The target is the UPAR/Ly6 domain of the zebrafish protein Bouncer: CLFCPVTSLNSSCAPVVTECPVQELCYTADGRFGRSSVLFRKGCMLRADCSRSRHQMIRGNNISFSFSCCGGHYCN

The starting binder is an antibody Fv: VH: QITLKESGPTLVKPTQTLTLTCTVSGFSARNYFIHWIRQPPGKALEWLGVILSFNNKRYNAAFMSRLTITKDNSKNQVVLTMNNMDPVDTATYYCARLNHGIQTLDYWGQGTLVTVSS VL: DIQMTQSPSSLSASVGDRVTITCKASQDNVLSLAWYQQKPGKAPKLLIYDFSNLETGVPDRFSGSGYGTDFTFTISSLQPEDIATYFCQQQDGFPLTFGQGTKLEIK

Folding the sequences together gives this model.
């Protein structure tokens, strides 16, 4: 899987390749303020976690993260 | 049960090389980023560096010239080597793992105090 | 590099009190902030990640908030087992940087 910490869409991430545990899927998280995508992150997580959304207060904005999971080694 | 444990010498003389081993259990060192962090007495924690997948490393620029981190997946161990130790390097040294999902250090070792004196 | 300045350095409070600890970042570019609890001779324990999310198994009396450069950790009703040092940690790439810690004691 590719790994990116929380990153602004106006910035680039130089992704790091990671060997996730065999039971985890690669993810890309889309962080939205309202309907606008503003942040992203990449990593790996269990399949059960892929359908959850998470809210975080980042720089005074309530950001909604949704997760897109895939099963390929670098699919995210 | 997830654990990390730091081991190595507790007393080092100035100019000597420090070698610390982080032994992990309950997970594979292959699948996680392992960080090294130290805390000088009475001071804030200082990040030293991280070993990533495929032996890729990132070091704090302040320590880069004398710091090496290596990983042995077959032994579930991560090794910190720091050259040219000085009394100001006296600190408690920790290893910690990064959880890829929450992207945060979720488990730390108990730490080992290393004293550098003549 | 982002410096984290934590206040207060020590705090004494009674059981049941609301306790507040703050961290201030030197730059307005913190994208990830965590809070840790550390008892003497023990490993740090993750309490809160990404500003406000509780780690699994952490009681809901712990909370985090903040924006810009000012971040707050709160214990809503202090318990005897909460005696520890608390510190924040930020990440906007490398290096990771930490607050100097707040030693919390019970009166």
């Amino acid at each position: 899987c590719l790994f990116c910490p929380v990153t602004s869409l106006n910035s680039s991430c130089a992704p790091v390749v990671t060997e996730c545990p065999v039971q985890e899927l690669c993810y890309t998280a889309d962080g939205r303020f309202g309907r606008s995508s503003v942040l992203f992150r990449k990593g790996c997580m269990l399949r059960a976690d892929c359908s959850r959304s998470r809210h975080q207060m980042i720089r005074g904005n309530n950001i909604s993260f949704s997760f897109s999971c895939c099963g390929g080694h670098y699919c995210n | 049960q997830i654990t990390l444990k730091e081991s190595g010498p507790t007393l080092v003389k100035p100019t000597q090389t420090l070698t610390l081993t982080c032994t992990v259990s309950g997970f594979s060192a292959r699948n996680y980023f392992i960080h090294w962090i130290r805390q000088p007495p009475g001071k804030a924690l200082e990040w030293l560096g991280v070993i990533l997948s495929f032996n890729n490393k990132r070091y704090n620029a302040a320590f880069m010239s004398r710091l090496t981190i290596t990983k042995d997946n077959s032994k579930n161990q991560v090794v910190l080597t720091m050259n040219n130790m000085d009394p100001v390097d006296t600190a408690t040294y920790y290893c910690a793992r990064l959880n890829h999902g929450i992207q945060t250090l979720d488990y730390w070792g108990q730490g080992t105090l290393v004293t550098v004196s003549s | 590099d982002i410096q984290m300045t934590q206040s207060p350095s020590s705090l004494s409070a009674s059981v049941g009190d609301r306790v507040t600890i703050t961290c201030k970042a030197s730059q307005d570019n913190v994208l990830s902030l965590a809070w840790y609890q550390q008892k003497p001779g023990k490993a740090p324990k993750l309490l809160i990640y990404d500003f406000s999310n509780l780690e699994t198994g952490v009681p809901d009396r712990f909370s985090g908030s903040g924006y810009g450069t000012d971040f707050t950790f709160t214990i809503s009703s202090l318990q005897p087992e909460d005696i520890a040092t608390y510190f924040c940690q930020q990440q906007d790439g490398f290096p990771l940087t930490f607050g100097q810690g707040t030693k919390l004691e019970i009166k």

The site spans target strands carrying F3, V16–T18, Y27, R41–C44 and R54–I58, together with loop residues such as V6, E19, P21 and R59. Binder residues take the prefix H: (heavy) or L: (light) and are numbered sequentially along each chain; target residues have no prefix. All structures and rankings here are computed, and none has been checked by experiment. Each mutant is built on and compared with the incumbent, the best design so far.

Problem: How do H:R30K and H:N31T fare together in CDR-H1?

Solution: The mutant ranks lower. H:K30 loses the arginine's salt bridge to E19. H:T31 touches T18 and E19 but gives up the asparagine's packing on C20 and P21 and its hydrogen bond to the E19 backbone. Either mutation could be responsible.

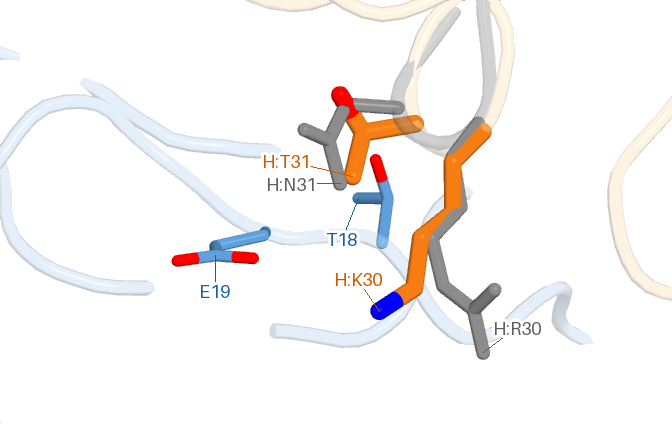
H:R30K and H:N31T near T18 and E19, with the old binder laid onto the new pose, old side chains gray, new ones orange and target residues blue. The close-ups each come from a single predicted structure, whose polar contacts are dashed; the text follows the consensus of the predictions, so the two can differ.

Problem: What does adding a hydroxyl with H:F54Y do in CDR-H2?

Solution: The ranking barely moves, so the incumbent stays. Phenylalanine lies against V17 and E19, whereas tyrosine finds no lasting contact, suggesting that this packing is dispensable.

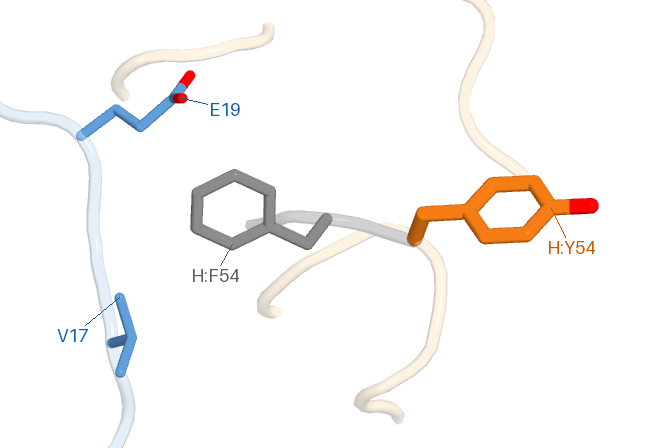
H:F54Y beside V17 and E19.

Problem: Where does L:L31S, in CDR-L1, rank?

Solution: It ranks lower. Leucine rests against V6, and with serine the complex cannot be placed reliably. A small polar group probably cannot replace that hydrophobic contact.

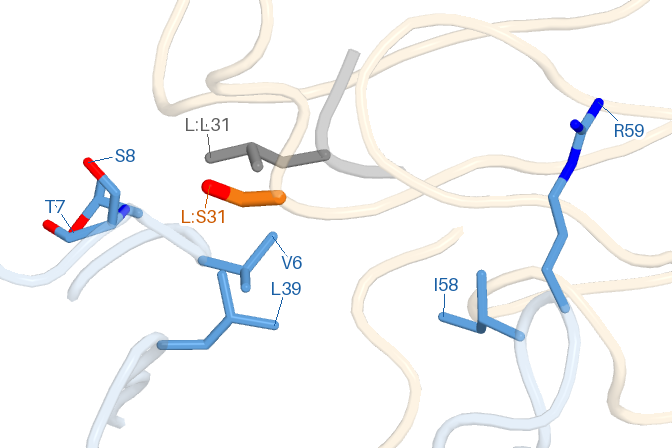
L:L31S with V6, T7, L39 and nearby target residues.

Problem: What follows from lengthening a CDR-L1 amide with L:N29Q?

Solution: The ranking is essentially unchanged. The backbone hydrogen bond from L:N29 to R59 fades to a glancing touch, while L:D28 gains a salt bridge to R59 that may compensate.

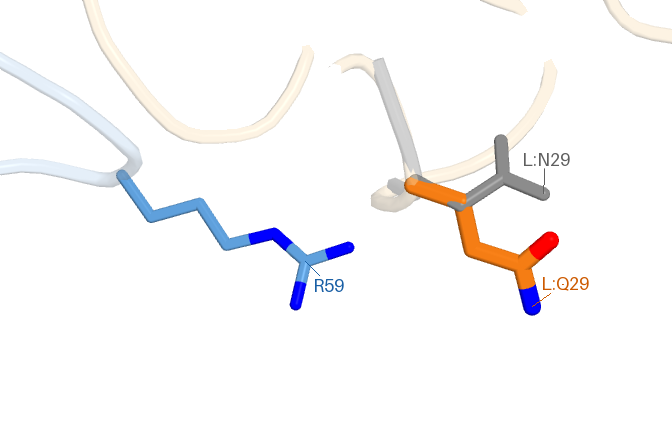
L:N29Q beside R59.

Problem: How does L:V30E in CDR-L1 fare with the framework mutation L:Y49W?

Solution: Together they rank lower. The original residues only graze R59 and R54, respectively, and the mutant has no dependable pose, so the contacts neither explain the drop nor single out a mutation.

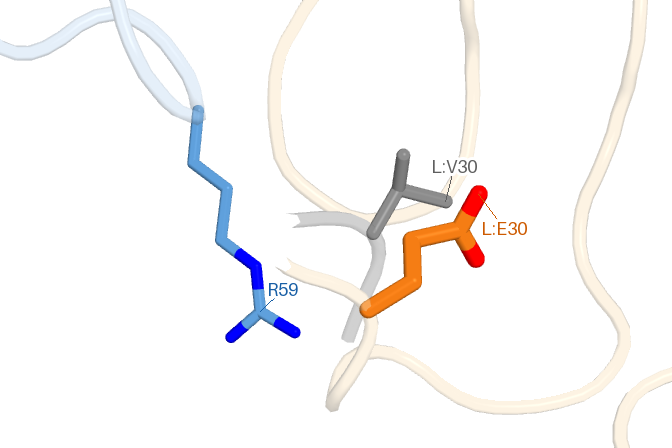
L:V30E beside R59.

Problem: What happens when L:L31D puts an acid in CDR-L1?

Solution: It ranks far lower. Leucine's contact with V6 again gives way to an uncertain pose. Both polar replacements fall behind, and the cost of burying a charge may explain why aspartate falls further.

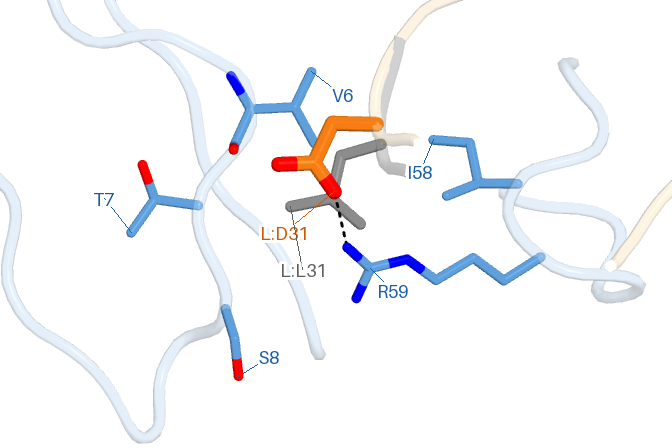
L:L31D with V6, T7, S8, I58 and R59.

Problem: What is the effect of L:F51A in CDR-L2?

Solution: This mutant probably ranks lower. The ring leans on I58, while alanine makes no stable contact, and neighboring L:D50 stops packing against Q56. Lost hydrophobic cover is a plausible cause.

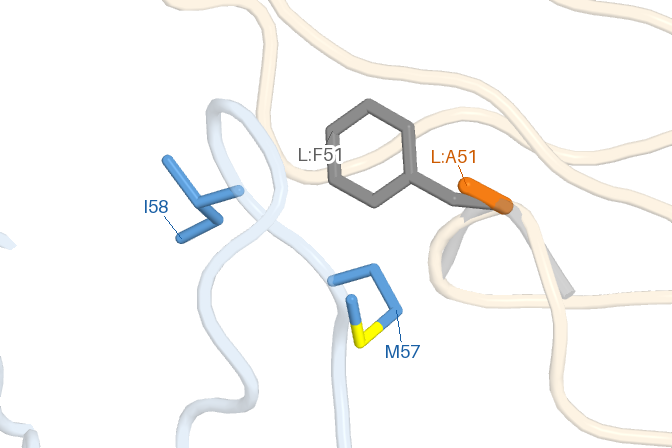
L:F51A near M57 and I58.

Problem: How does removing a CDR-H2 side chain with H:F54G turn out?

Solution: It ranks about level with the incumbent. Packing on V17 and E19 disappears, as do the H:S53 contacts with T18 and E19. Like the tyrosine mutant, this suggests that the ring contributes little.

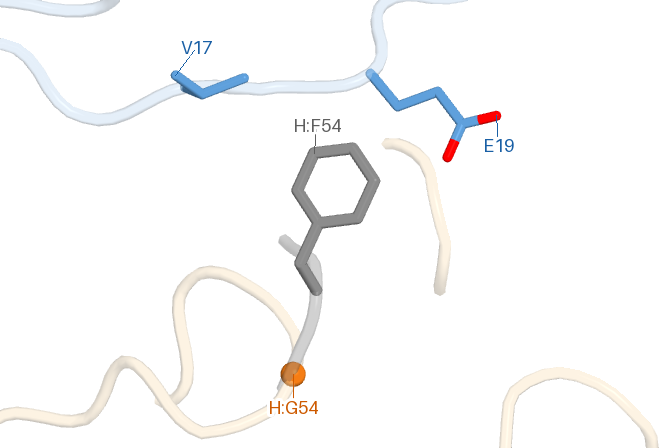
H:F54G beside V17 and E19.

Problem: What does L:S52F do in CDR-L2?

Solution: The ranking holds steady. Serine has no regular partner, and phenylalanine reaches target H55 and Q56. That gain may be offset, since L:D50 loses its Q56 packing and H:Q103 its hydrogen bond to R41.

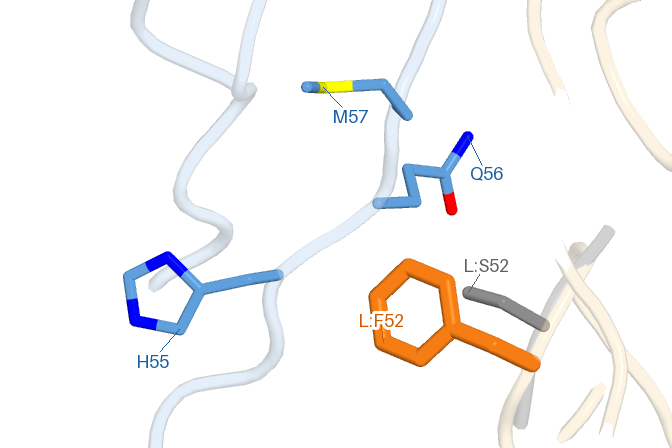
L:S52F with target H55, Q56 and M57.

Problem: Where does H:Q103F, in CDR-H3, rank?

Solution: It ranks far lower. Glutamine sits against F3 and R41 and hydrogen bonds to Y27, R41 and the backbones of C4 and K42. Phenylalanine yields no reliable pose, probably because a bulky ring cannot satisfy this polar network.

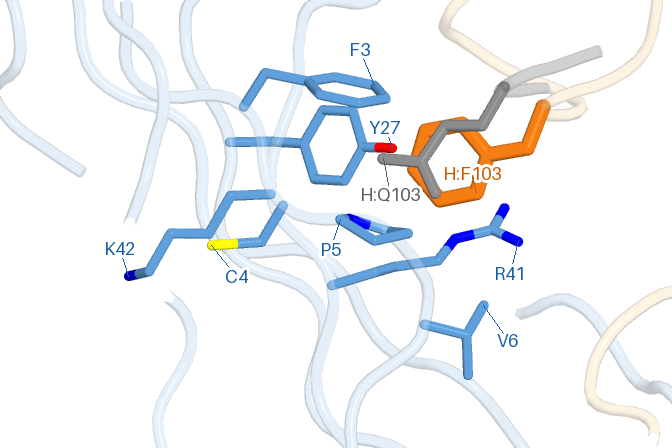
H:Q103F among target residues including F3, C4, Y27, R41 and K42.

Problem: How does L:V30I fare in CDR-L1?

Solution: There is no clear change in rank. Valine brushes R59 and isoleucine brushes both I58 and R59, as might be expected at the rim of an interface.

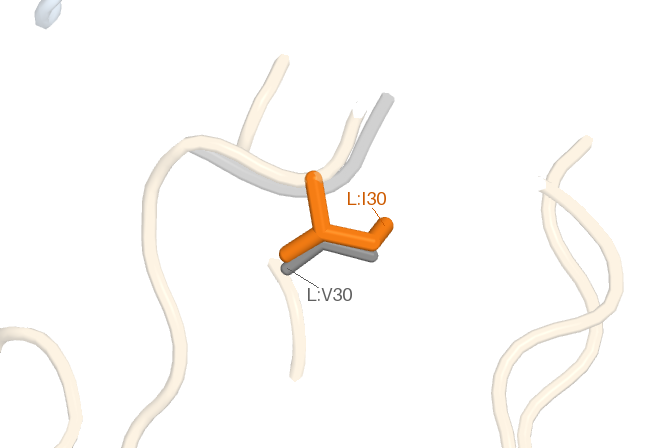
L:V30I, with no target residue close enough to draw.

Problem: What comes of L:F51M in CDR-L2?

Solution: Mutant and incumbent rank about alike. Methionine keeps the ring's contact with I58. Taken with the alanine result, this suggests that hydrophobic reach matters more than aromaticity. The salt bridge from H:R30 to E19 also disappears, without evident net cost.

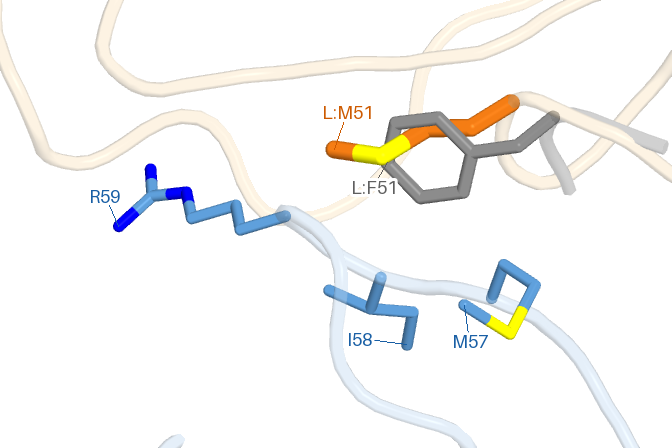
L:F51M near M57, I58 and R59.

Problem: What is the effect of H:H100K in CDR-H3?

Solution: It ranks higher and becomes the incumbent. Lysine keeps histidine's packing on T18 and C44 and its hydrogen bond to T18. It loses a backbone hydrogen bond to Y27 but adds packing on F3, a hydrogen bond to the E19 backbone and a main-chain pairing with C44. Its long, flexible side chain seems to suit a surface offering both nonpolar contact and oxygen atoms for an amine.

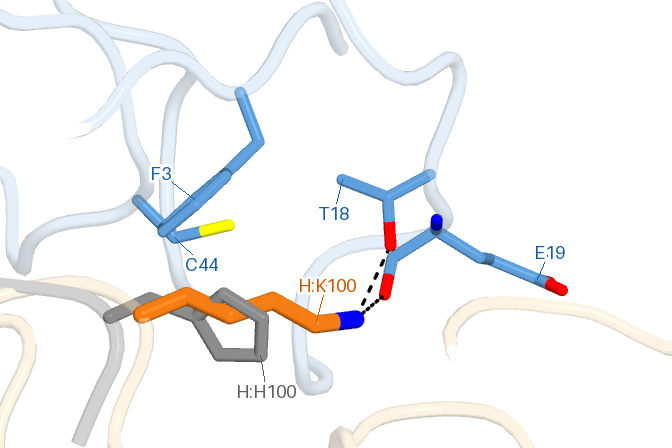
H:H100K with F3, T18, E19 and C44.

Problem: With H:K100 in place, how do H:N56R in CDR-H2 and L:P95S in CDR-L3 fare?

Solution: The pair ranks slightly higher, and both are carried forward. H:N56 only grazes V16, and L:P95 and both new residues lack stable target contacts. Nearby, H:S53 engages T18 and H:F54 regains V17, while H:F33 and H:L52 leave V16. The benefit may be indirect and cannot be assigned to either mutation.

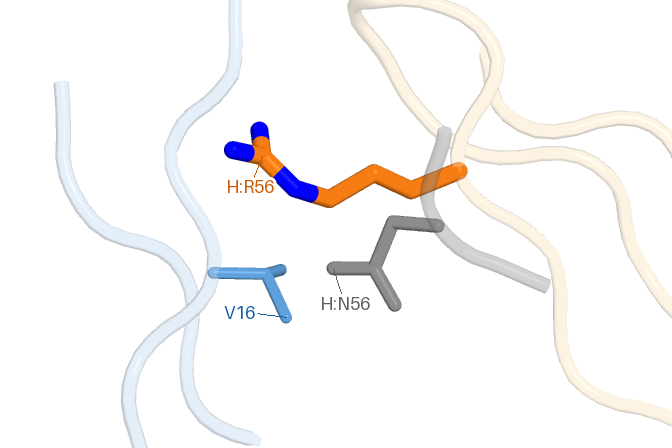
H:N56R near V16.

Problem: What does L:L54P do in CDR-L2?

Solution: The rank is much the same, and the mutation is not kept. Neither residue holds a target contact, and a new contact between L:L31 and R59 brings no evident advantage.

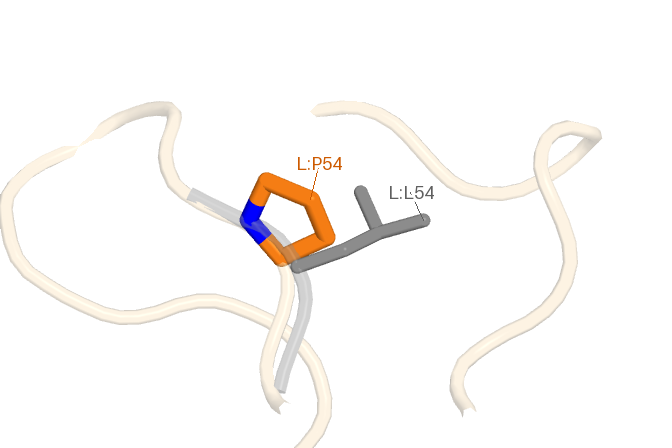
L:L54P, with no target residue near enough to show.

Problem: How does removing a CDR-L1 charge with L:D28Q turn out?

Solution: Ranking slightly higher, this mutant takes over as incumbent. Aspartate by now only skims R59, and so does glutamine. L:Y49 gains packing on R54, but the local contacts do not explain the improvement.

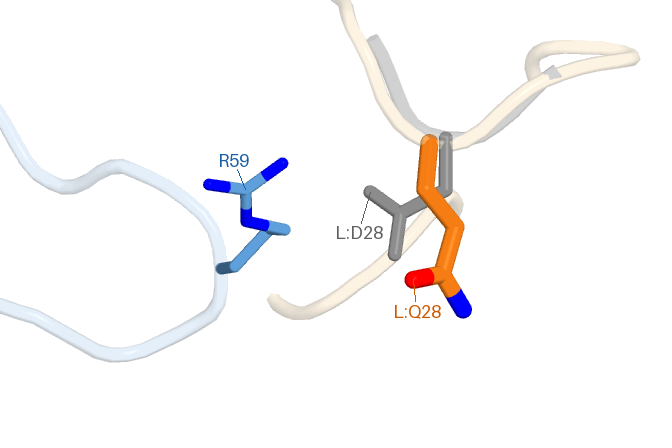
L:D28Q beside R59.

Problem: What follows from combining H:S53G in CDR-H2 with L:N29D in CDR-L1?

Solution: The result is roughly a tie, and neither is kept. Glycine gives up serine's hydrogen bond and packing with T18, while aspartate forms a salt bridge to R59 where asparagine had no firm contact. The effects may cancel, or both may be small.

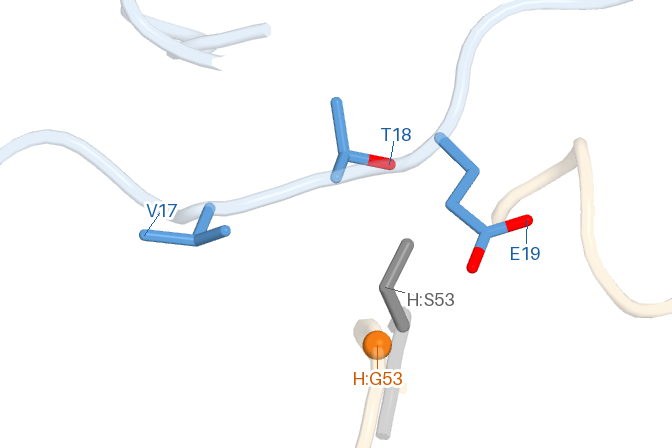
H:S53G with V17, T18 and E19.

Problem: Where do H:F33T in CDR-H1 and L:G93M in CDR-L3 rank together?

Solution: They rank far lower. H:F33 covers F3 and T18, L:G93 just reaches P5, and the mutant has no trustworthy pose. Losing the ring or crowding the glycine site could each be the cause.

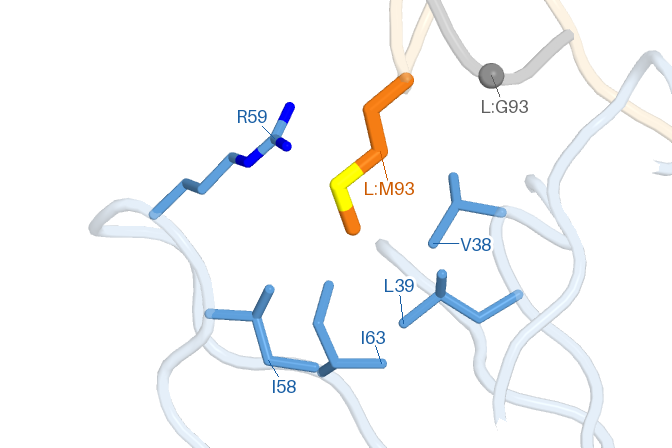
L:G93M with V38, L39, I58, R59 and I63, the old binder laid onto the new pose.

The best design overall carries H:H100K, H:N56R, L:P95S and L:D28Q: VH: QITLKESGPTLVKPTQTLTLTCTVSGFSARNYFIHWIRQPPGKALEWLGVILSFNRKRYNAAFMSRLTITKDNSKNQVVLTMNNMDPVDTATYYCARLNKGIQTLDYWGQGTLVTVSS VL: DIQMTQSPSSLSASVGDRVTITCKASQQNVLSLAWYQQKPGKAPKLLIYDFSNLETGVPDRFSGSGYGTDFTFTISSLQPEDIATYFCQQQDGFSLTFGQGTKLEIK

It ranks far higher than the start, and its interface is predicted with moderate confidence.

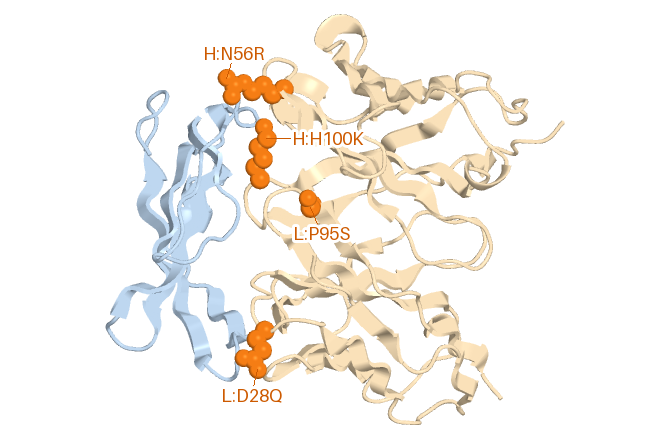
The final complex, with the target pale blue, the binder pale orange and side chains that differ from the start as orange spheres.

Against Bouncer, the predictions favor an interface centered on CDR-H3. Lysine at H:100 spans F3, T18, E19 and C44, H:G101 pairs with the C44 backbone, and glutamine at H:103 supplies hydrogen bonds to R41 and the surrounding main chain. On the light chain they favor hydrophobic residues: leucine at L:31 against V6, T7 and L39, and phenylalanine or methionine at L:51 against I58. The best design also keeps H:F33 on F3 and T18 and the salt bridge from L:D50 to R41, though neither is tested alone. H:54 tolerates change, and extra contacts from L:52 or L:29 bring no clear gain in the mutants tried.

The predictions disfavor phenylalanine at H:103, a small polar or acidic residue at L:31 and probably alanine at L:51. They also disfavor the pairs H:R30K with H:N31T, L:V30E with L:Y49W and, especially, H:F33T with L:G93M.